The starting design was a 116-residue nanobody with no well-defined predicted position on its target, an acyltransferase (possibly just one domain of it) from a bacterium of the Terrabacteria group.

Target sequence: MTIGRGDVWVPEPESPLGGFIIEDDVIICAGAKIVCARGFLTVGKGAVIGANAVVTKSVPAGEIWAGCPARKIGTR

Starting nanobody: QVQLQESGGGLVQPGGSLRLSCAASGDISNMLLLGWYRQSPGKQRELVATIYSDGDTDHVYSVKGRFTISRENAKNAWYLQMNSLKPEDTGVYYCHAFFEDDRESWGQGTQVTVSS

Backbone model:
């Protein structure tokens, strides 16, 4: 699955719930999940999240991540 | 450091069932993922099922409908119920925990053999 244009999203101050931001040109393949139990998670511009990957922390721009938990396996 | 111990593996005929248990010897309240993996001879270790910190679960396609991961909060343990077992399910099964601070723990593995 490809997720389109990302926006900067910031949760309300003092929220106990986590939040996430998916920046522009990110590709999220089928079955991928983003797990954000606390704090804030950003998937940086142009990053690729592999099929069935489980992302547990921010992914730097342009990096390719896969696995459970997802880890860097390359760059675009 | 949390230590994990699997139990419940063994030899079973095709179509049979097994229940794997994982007991944790420490605090797992800050976990993000609890899960089960398996490794067949000559293959890489692969994910089987996951429980997330919010209680949601996920199973890989090849076991969906046959295997069920579950957690018992009061006993600091989680389980893999394996039904309708097939020879391709043969392998060493590992329980796994991954925490908010990027630490993870693995069990030593328990053998599951499905043979006619």
């Amino acid at each position: 699955m490809t997720i389109g244009r990302g926006d900067v999203w910031v949760p309300e101050p003092e929220s106990p719930l986590g939040g996430f931001i998916i920046e522009d040109d990110v590709i999220i393949c089928a079955g991928a999940k983003i797990v954000c139990a606390r704090g804030f998670l950003t998937v940086g511009k142009g990053a690729v999240i592999g099929a069935n990957a489980v992302v547990t922390k921010s992914v730097p721009a342009g990096e390719i991540w896969a696995g459970c938990p997802a880890r860097k396996i390359g760059t675009r | 450091q949390v230590q994990l111990q699997e139990s419940g593996g063994g030899l079973v005929q095709p179509g049979g069932s097994l229940r794997l248990s994982c007991a944790a010897s420490g605090d797992i309240s800050n976990m993000l993922l609890l899960g089960w993996y398996r490794q067949s001879p000559g293959k890489q270790r692969e994910l089987v099922a996951t429980i997330y910190s919010d209680g949601d679960t996920d199973h890989v396609y090849s076991v969906k409908g046959r295997f069920t991961i579950s957690r018992e909060n009061a006993k600091n343990a989680w389980y893999l119920q394996m039904n309708s077992l097939k020879p391709e399910d043969t392998g060493v099964y590992y329980c796994h925990a991954f925490f908010e601070d990027d630490r993870e723990s693995w069990g030593q593995g328990t053998q599951v053999t499905v043979s006619s």

Structures and outcomes here were computed rather than measured, with each shift in binding reflecting how a structure prediction model rated that variant's interface. Every change was made in the binder, and residues are numbered sequentially along each chain, without an antibody numbering scheme.

Swapped into the starting design, Tyr52Asn + Asp58Glu impaired predicted binding. In CDR2, an aromatic ring became a small amide and an acidic side chain grew longer. Neither version docked reliably, so contacts could not explain the loss, and the start remained the running best.

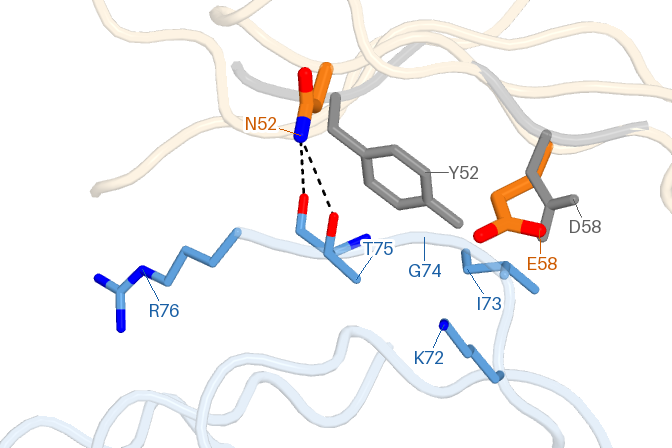
Tyr52Asn + Asp58Glu near target Lys72 to Arg76, with the old binder laid onto the new pose, old side chains in gray, new ones in orange and target residues in blue. Dashes in these pictures mark polar contacts in a single prediction; the text follows the consensus of the predictions, so the two can differ.

The CDR3 change Phe98Asp weakened modelled binding. It exchanged a hydrophobic ring for a short, negatively charged side chain, but with no trustworthy placement before or after, neither could be assigned a partner. The change was dropped.

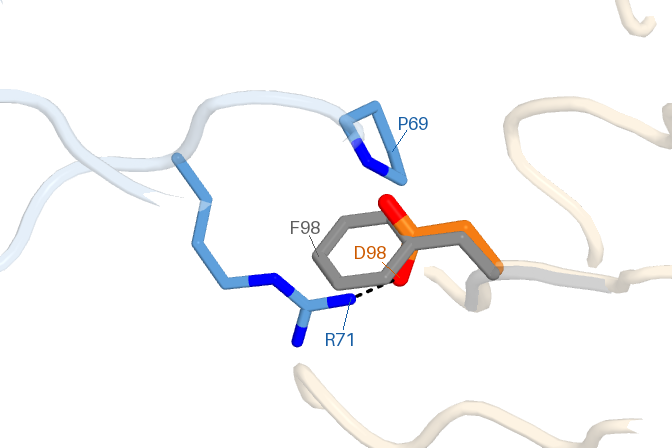
Phe98Asp near target Pro69 and Arg71, with the old binder laid onto the new pose.

As a result of Leu32Phe + Glu104His, expected affinity decreased. CDR1 gained bulk and CDR3 lost a negative charge. The binder's position remained uncertain, leaving no structural explanation, and neither change was kept.

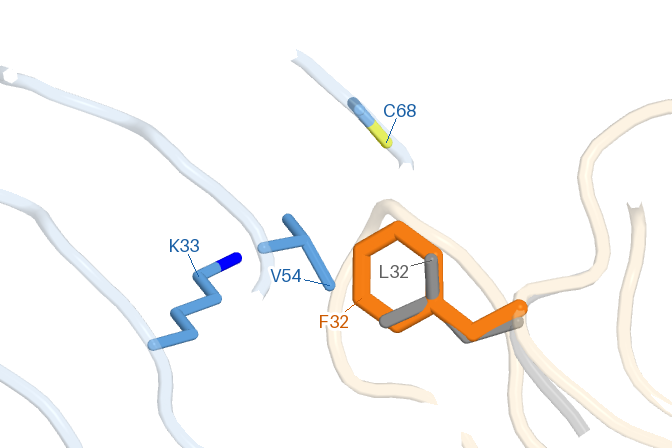
Leu32Phe near target Lys33, Val54 and Cys68, with the old binder superimposed on the new pose.

Introduced together, Leu33Gly + Asp58Pro impaired computed binding. Glycine loosens a backbone and proline restricts it, so either might have altered the shape of the binding surface, though there was still no dependable complex to check. The starting design stayed.

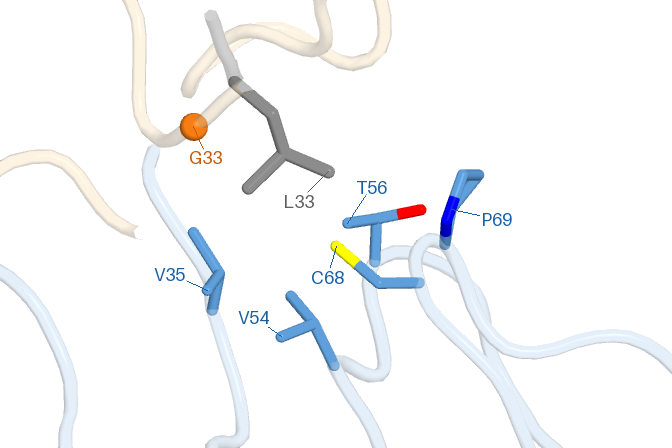
Leu33Gly with target Val35, Val54, Thr56, Cys68 and Pro69.

The CDR2 pair Thr50Leu + Ser53Phe strengthened predicted binding, and the nanobody now settled into a definite position. Its Leu50 rested against target Cys68, while Phe53 lay against target Pro11, Glu14, Val35, Cys36 and Ala37. Replacing small hydroxyl-bearing residues with larger hydrophobic ones plausibly let the binder cover these mostly nonpolar loop surfaces. The credit belonged to the pair, and both changes entered the running best.

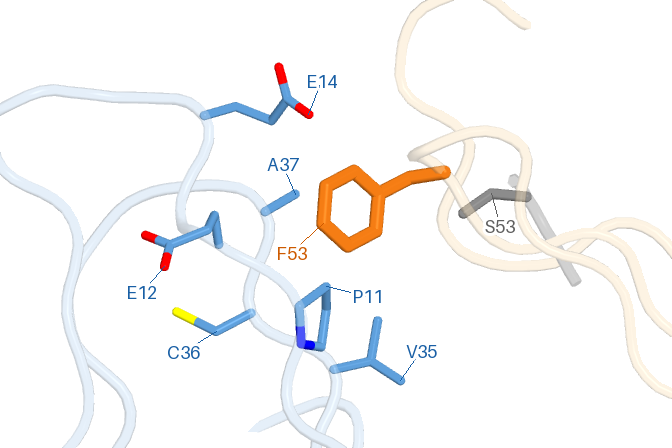
Ser53Phe with target Pro11, Glu12, Glu14 and Val35 to Ala37.

With Leu50Met + Tyr52Met, modelled affinity fell sharply. Binder Leu50 had touched target Cys68, and Tyr52 had leaned on target Trp9 and Val35; the variant had no reliable docking and was discarded. Methionine is hydrophobic too, but more flexible, which suggested that shape mattered at one or both positions.

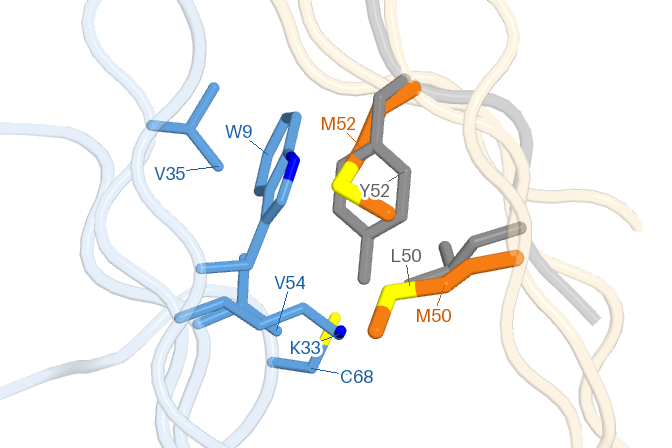
Leu50Met + Tyr52Met with target Trp9, Lys33, Val35, Val54 and Cys68.

Made alone in the running best, Leu50Gly severely impaired predicted binding. It removed the side chain that had met target Cys68, and the defined placement went with it. Lost hydrophobic packing was a likely cause, although glycine could also have loosened the binder's own backbone. Leu50 stayed.

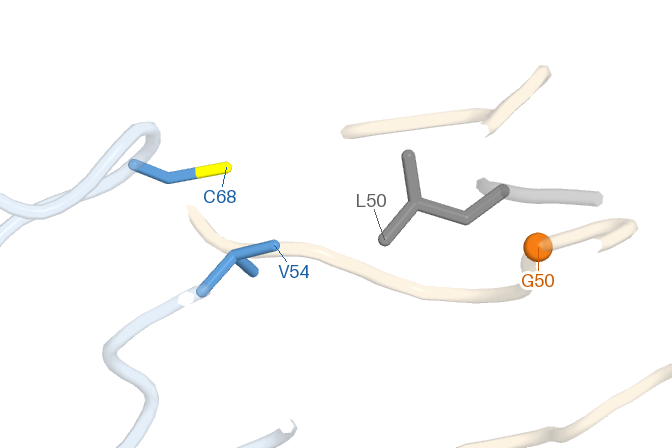
Leu50Gly with target Val54 and Cys68.

Spanning CDR2 and CDR3, Tyr52Trp + Asp102Leu greatly weakened computed binding. Before this step, binder Tyr52 sat against target Trp9 and Val35, and Asp102 formed a salt bridge with target Lys57. Afterwards the complex was too uncertain to read. The larger ring may have fitted poorly, the lost charge may have mattered, or both, and neither change was retained.

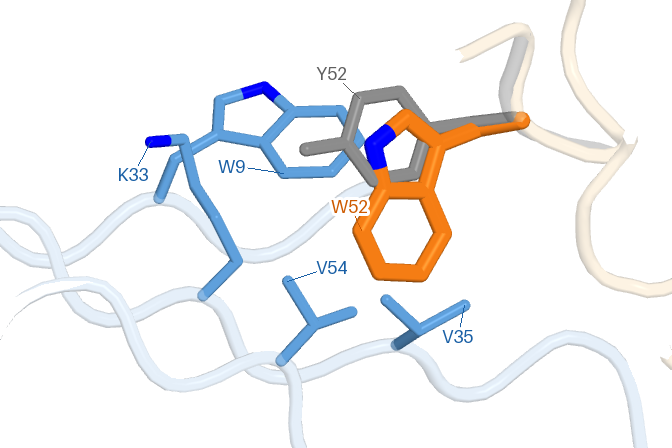
Tyr52Trp near target Trp9, Lys33, Val35 and Val54, with the variant laid onto the earlier pose.

As a result of Tyr52Phe + Phe53Arg, expected affinity dropped steeply. Binder position 52, next to target Trp9 and Val35, lost only its hydroxyl, while position 53 gained a charge where its ring had covered target Pro11, Glu14 and Val35 to Ala37. Arginine seemed the greater chemical mismatch, but the changes were not separated. The variant had no clear placement and was set aside.

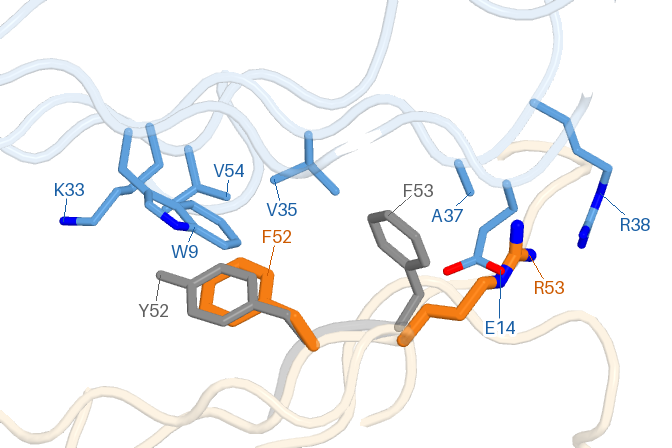
Tyr52Phe + Phe53Arg laid onto the earlier pose, near target Trp9, Glu14, Val35, Ala37 and Arg38.

Swapped into the running best, Ser29Asp + Asp56Arg did not appreciably alter predicted binding. Binder position 29 made no consistent contact in either form, and position 56 touched target Trp9 whether acidic or basic, suggesting that charge mattered little there. Binder Leu33 picked up a contact with target Thr56, but without a net benefit the pair was not carried forward.

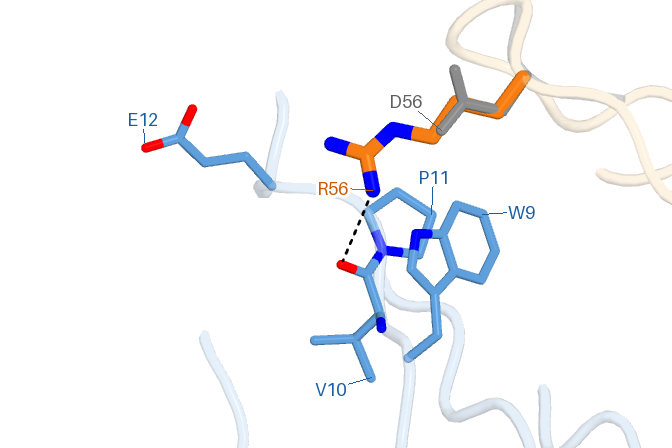
Asp56Arg with target Trp9, Val10, Pro11 and Glu12.

In CDR3, Glu100Trp weakened modelled binding. The glutamate had lain against target Arg38 and formed a salt bridge with it, whereas the tryptophan variant could not be placed with confidence. An indole can stack on arginine, but here it apparently could not stand in for the opposite charge. Glu100 was retained.

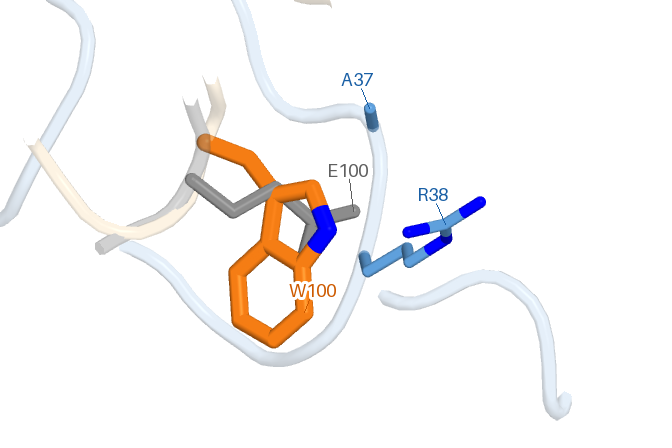
Glu100Trp with target Ala37 and Arg38.

Following Asp54Asn, computed affinity increased. The aspartate had only grazed target Trp9 and Pro11, and the asparagine had no persistent partner, so direct contacts did not explain the gain. One possibility was that a neutral amide cost less than a carboxylate beside that nonpolar patch. Asn54 joined Leu50 and Phe53 in the running best.

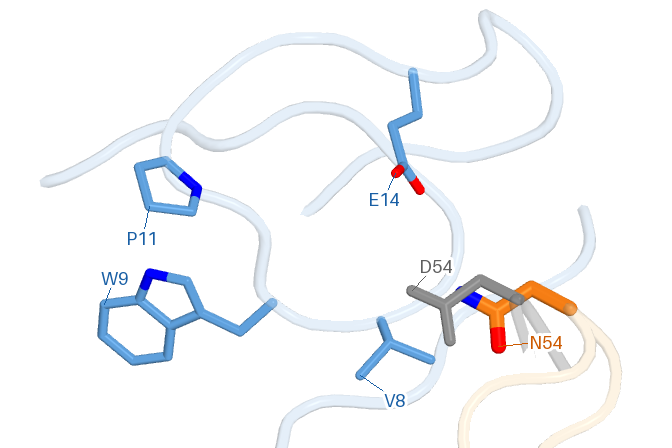
Asp54Asn with target Val8, Trp9, Pro11 and Glu14.

Added to that design, Glu100Asn + Asp102Leu badly impaired predicted binding. Binder Glu100 had paired with target Arg38, and Asp102 by now bridged to both Lys57 and Arg71 of the target. With both acids gone, no convincing complex remained, consistent with CDR3 needing negative charge opposite these basic residues. The pair was rejected.

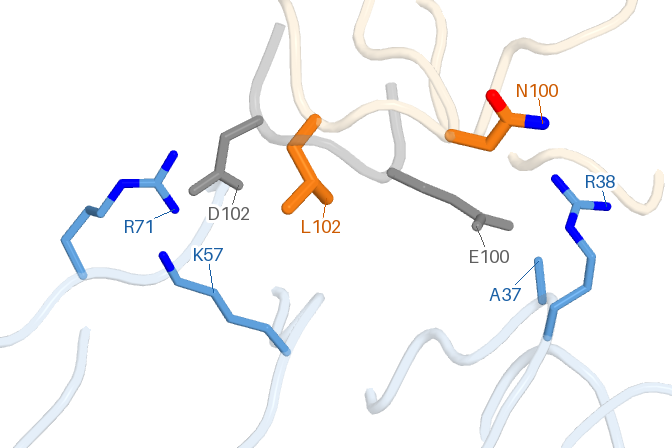
Glu100Asn + Asp102Leu laid onto the earlier pose, near target Ala37, Arg38, Lys57 and Arg71.

The single CDR3 change Asp102Trp left modelled binding about as it was. The aspartate's salt bridges to target Lys57 and Arg71 gave way to tryptophan packing against Lys57, while binder Glu104 formed a new bridge to Arg71. The gains may have roughly offset the losses, and the running best stayed unchanged.

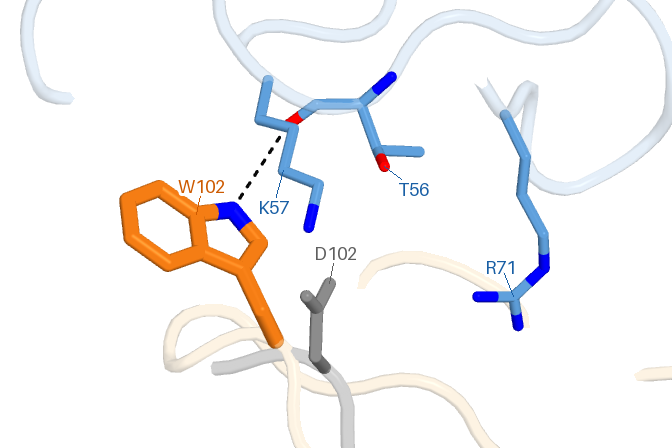
Asp102Trp with target Thr56, Lys57 and Arg71.

As a result of Phe53Ser + Asp58Glu, expected affinity decreased greatly. Returning to serine removed the ring that covered target Val35, Cys36 and Ala37, while glutamate lengthened the acid that had paired with target Lys33. The docking became uncertain, and the variant was dropped. This fitted an important role for binder Phe53, although a disturbed salt bridge could have contributed.

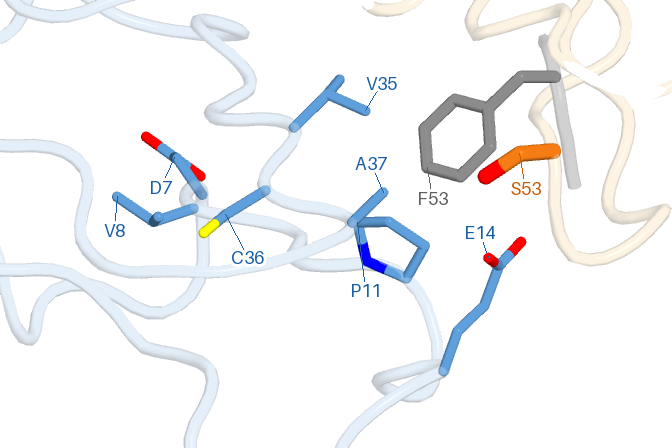
Phe53Ser with target Pro11, Glu14 and Val35 to Ala37.

Placed in the running best, Leu32Phe + Leu50Val strongly impaired computed binding. Binder Phe32 kept the leucine's contact with target Thr56 and also reached Val35 and Ala37, and binder Tyr52 gained target Val54. The shorter Val50, however, only brushed target Cys68. Either that looser fit outweighed the additions or the new ring was itself awkward. Touching more of the target had not helped, and both leucines stayed.

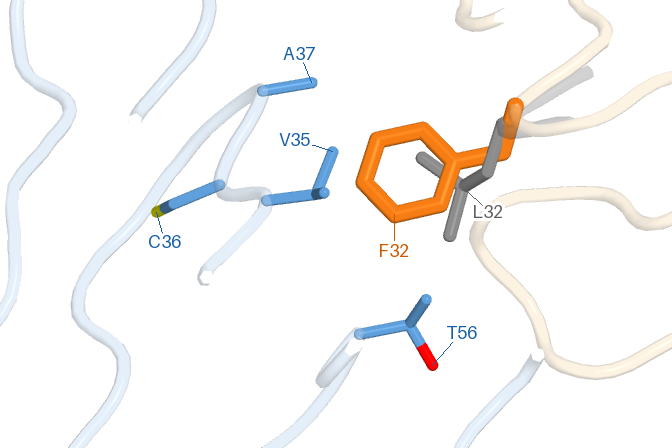
Leu32Phe with target Val35, Cys36, Ala37 and Thr56.

Across CDR1 and CDR2, Asn30His + Phe53Arg weakened predicted binding by a wide margin. Binder Asn30 had scarcely reached target Arg38, whereas Phe53 had covered target Val35 to Ala37. The variant lacked a settled position and was discarded. Every replacement of Phe53 had fared badly, pointing to the ring's importance, though each had come with a second change.

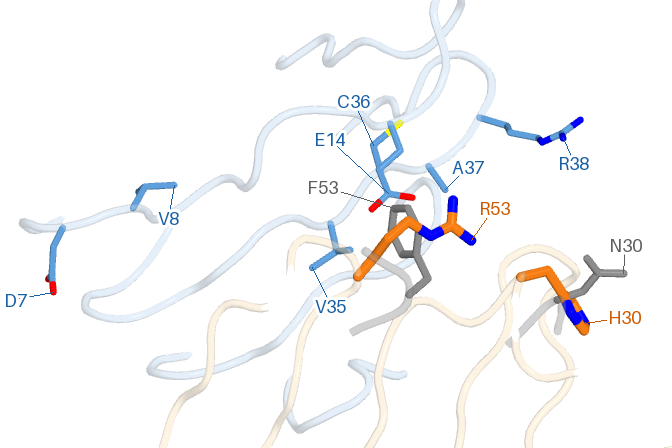
Asn30His + Phe53Arg with target Glu14 and Val35 to Arg38.

With Phe98Asp + Asp102Trp, modelled affinity increased. Binder Phe98 had rested on target Thr56 and Pro69. Asp98 kept the Pro69 contact, hydrogen-bonded to Thr56 and took over the salt bridges to target Lys57 and Arg71 that Asp102 had made. Trp102 lay against target Lys57, Trp65 and Arg71. Elsewhere, binder Leu33 gained target Thr56 and Pro69, and binder His96 also met Pro69. Both changes were kept.

Asp102Trp alone had been neutral, and Phe98Asp had hurt the starting design, so their value appeared to depend on context. A reasonable reading was that, in a binder already positioned on the target, an acid at 98 satisfied the basic residues and freed position 102 for aromatic packing.

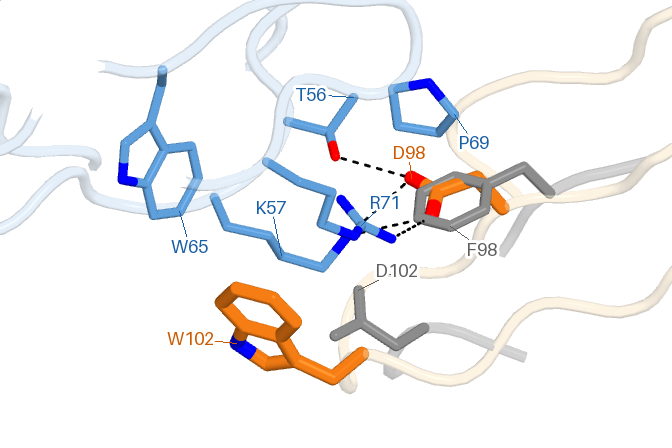
Phe98Asp + Asp102Trp with target Thr56, Lys57, Trp65, Pro69 and Arg71.

That step produced the best design overall, carrying Thr50Leu + Ser53Phe + Asp54Asn + Phe98Asp + Asp102Trp. It was predicted to bind far better than the start, with moderate confidence in the modelled interface.

Final nanobody: QVQLQESGGGLVQPGGSLRLSCAASGDISNMLLLGWYRQSPGKQRELVALIYFNGDTDHVYSVKGRFTISRENAKNAWYLQMNSLKPEDTGVYYCHADFEDWRESWGQGTQVTVSS

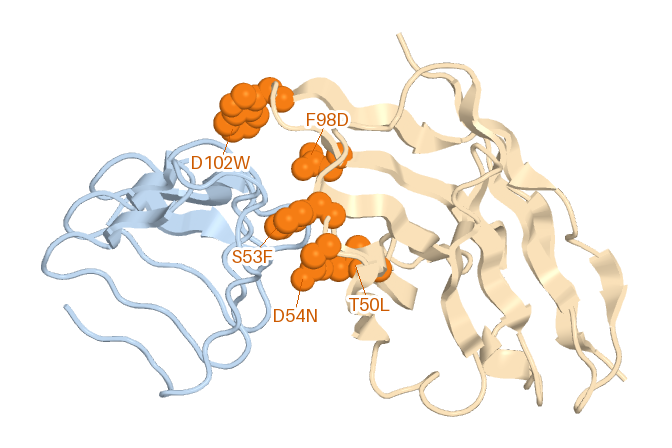
The whole final complex, with the target in pale blue, the binder in pale orange and side chains that differ from the start as orange spheres.

Against this target, the predictions favored a hydrophobic center in CDR2: leucine at 50 against target Cys68, tyrosine at 52 against target Trp9, Lys33 and Val35, and phenylalanine at 53 across the target loops Pro11 to Glu14 and Val35 to Ala37. Neutral asparagine was preferred to aspartate at 54. Around these, binder Asp58 paired with target Lys33, binder Leu32 and Leu33 covered target Thr56, and the framework's Tyr37 and Leu47 met target Cys68 through a hydrogen bond to its backbone and through packing, respectively.

In CDR3, the predictions favored acids facing the target's basic residues, with Asp98 toward Lys57 and Arg71, Glu100 toward Arg38 and Glu104 toward Arg71, plus tryptophan at 102 when Asp98 accompanied it. The clearest things to avoid were stripping away the Leu50 side chain and trading Glu100 for tryptophan. Paired changes also argued, less directly, against valine or methionine at 50, replacing Tyr52, Phe53 or Asp58, phenylalanine at 32 and leucine at 102.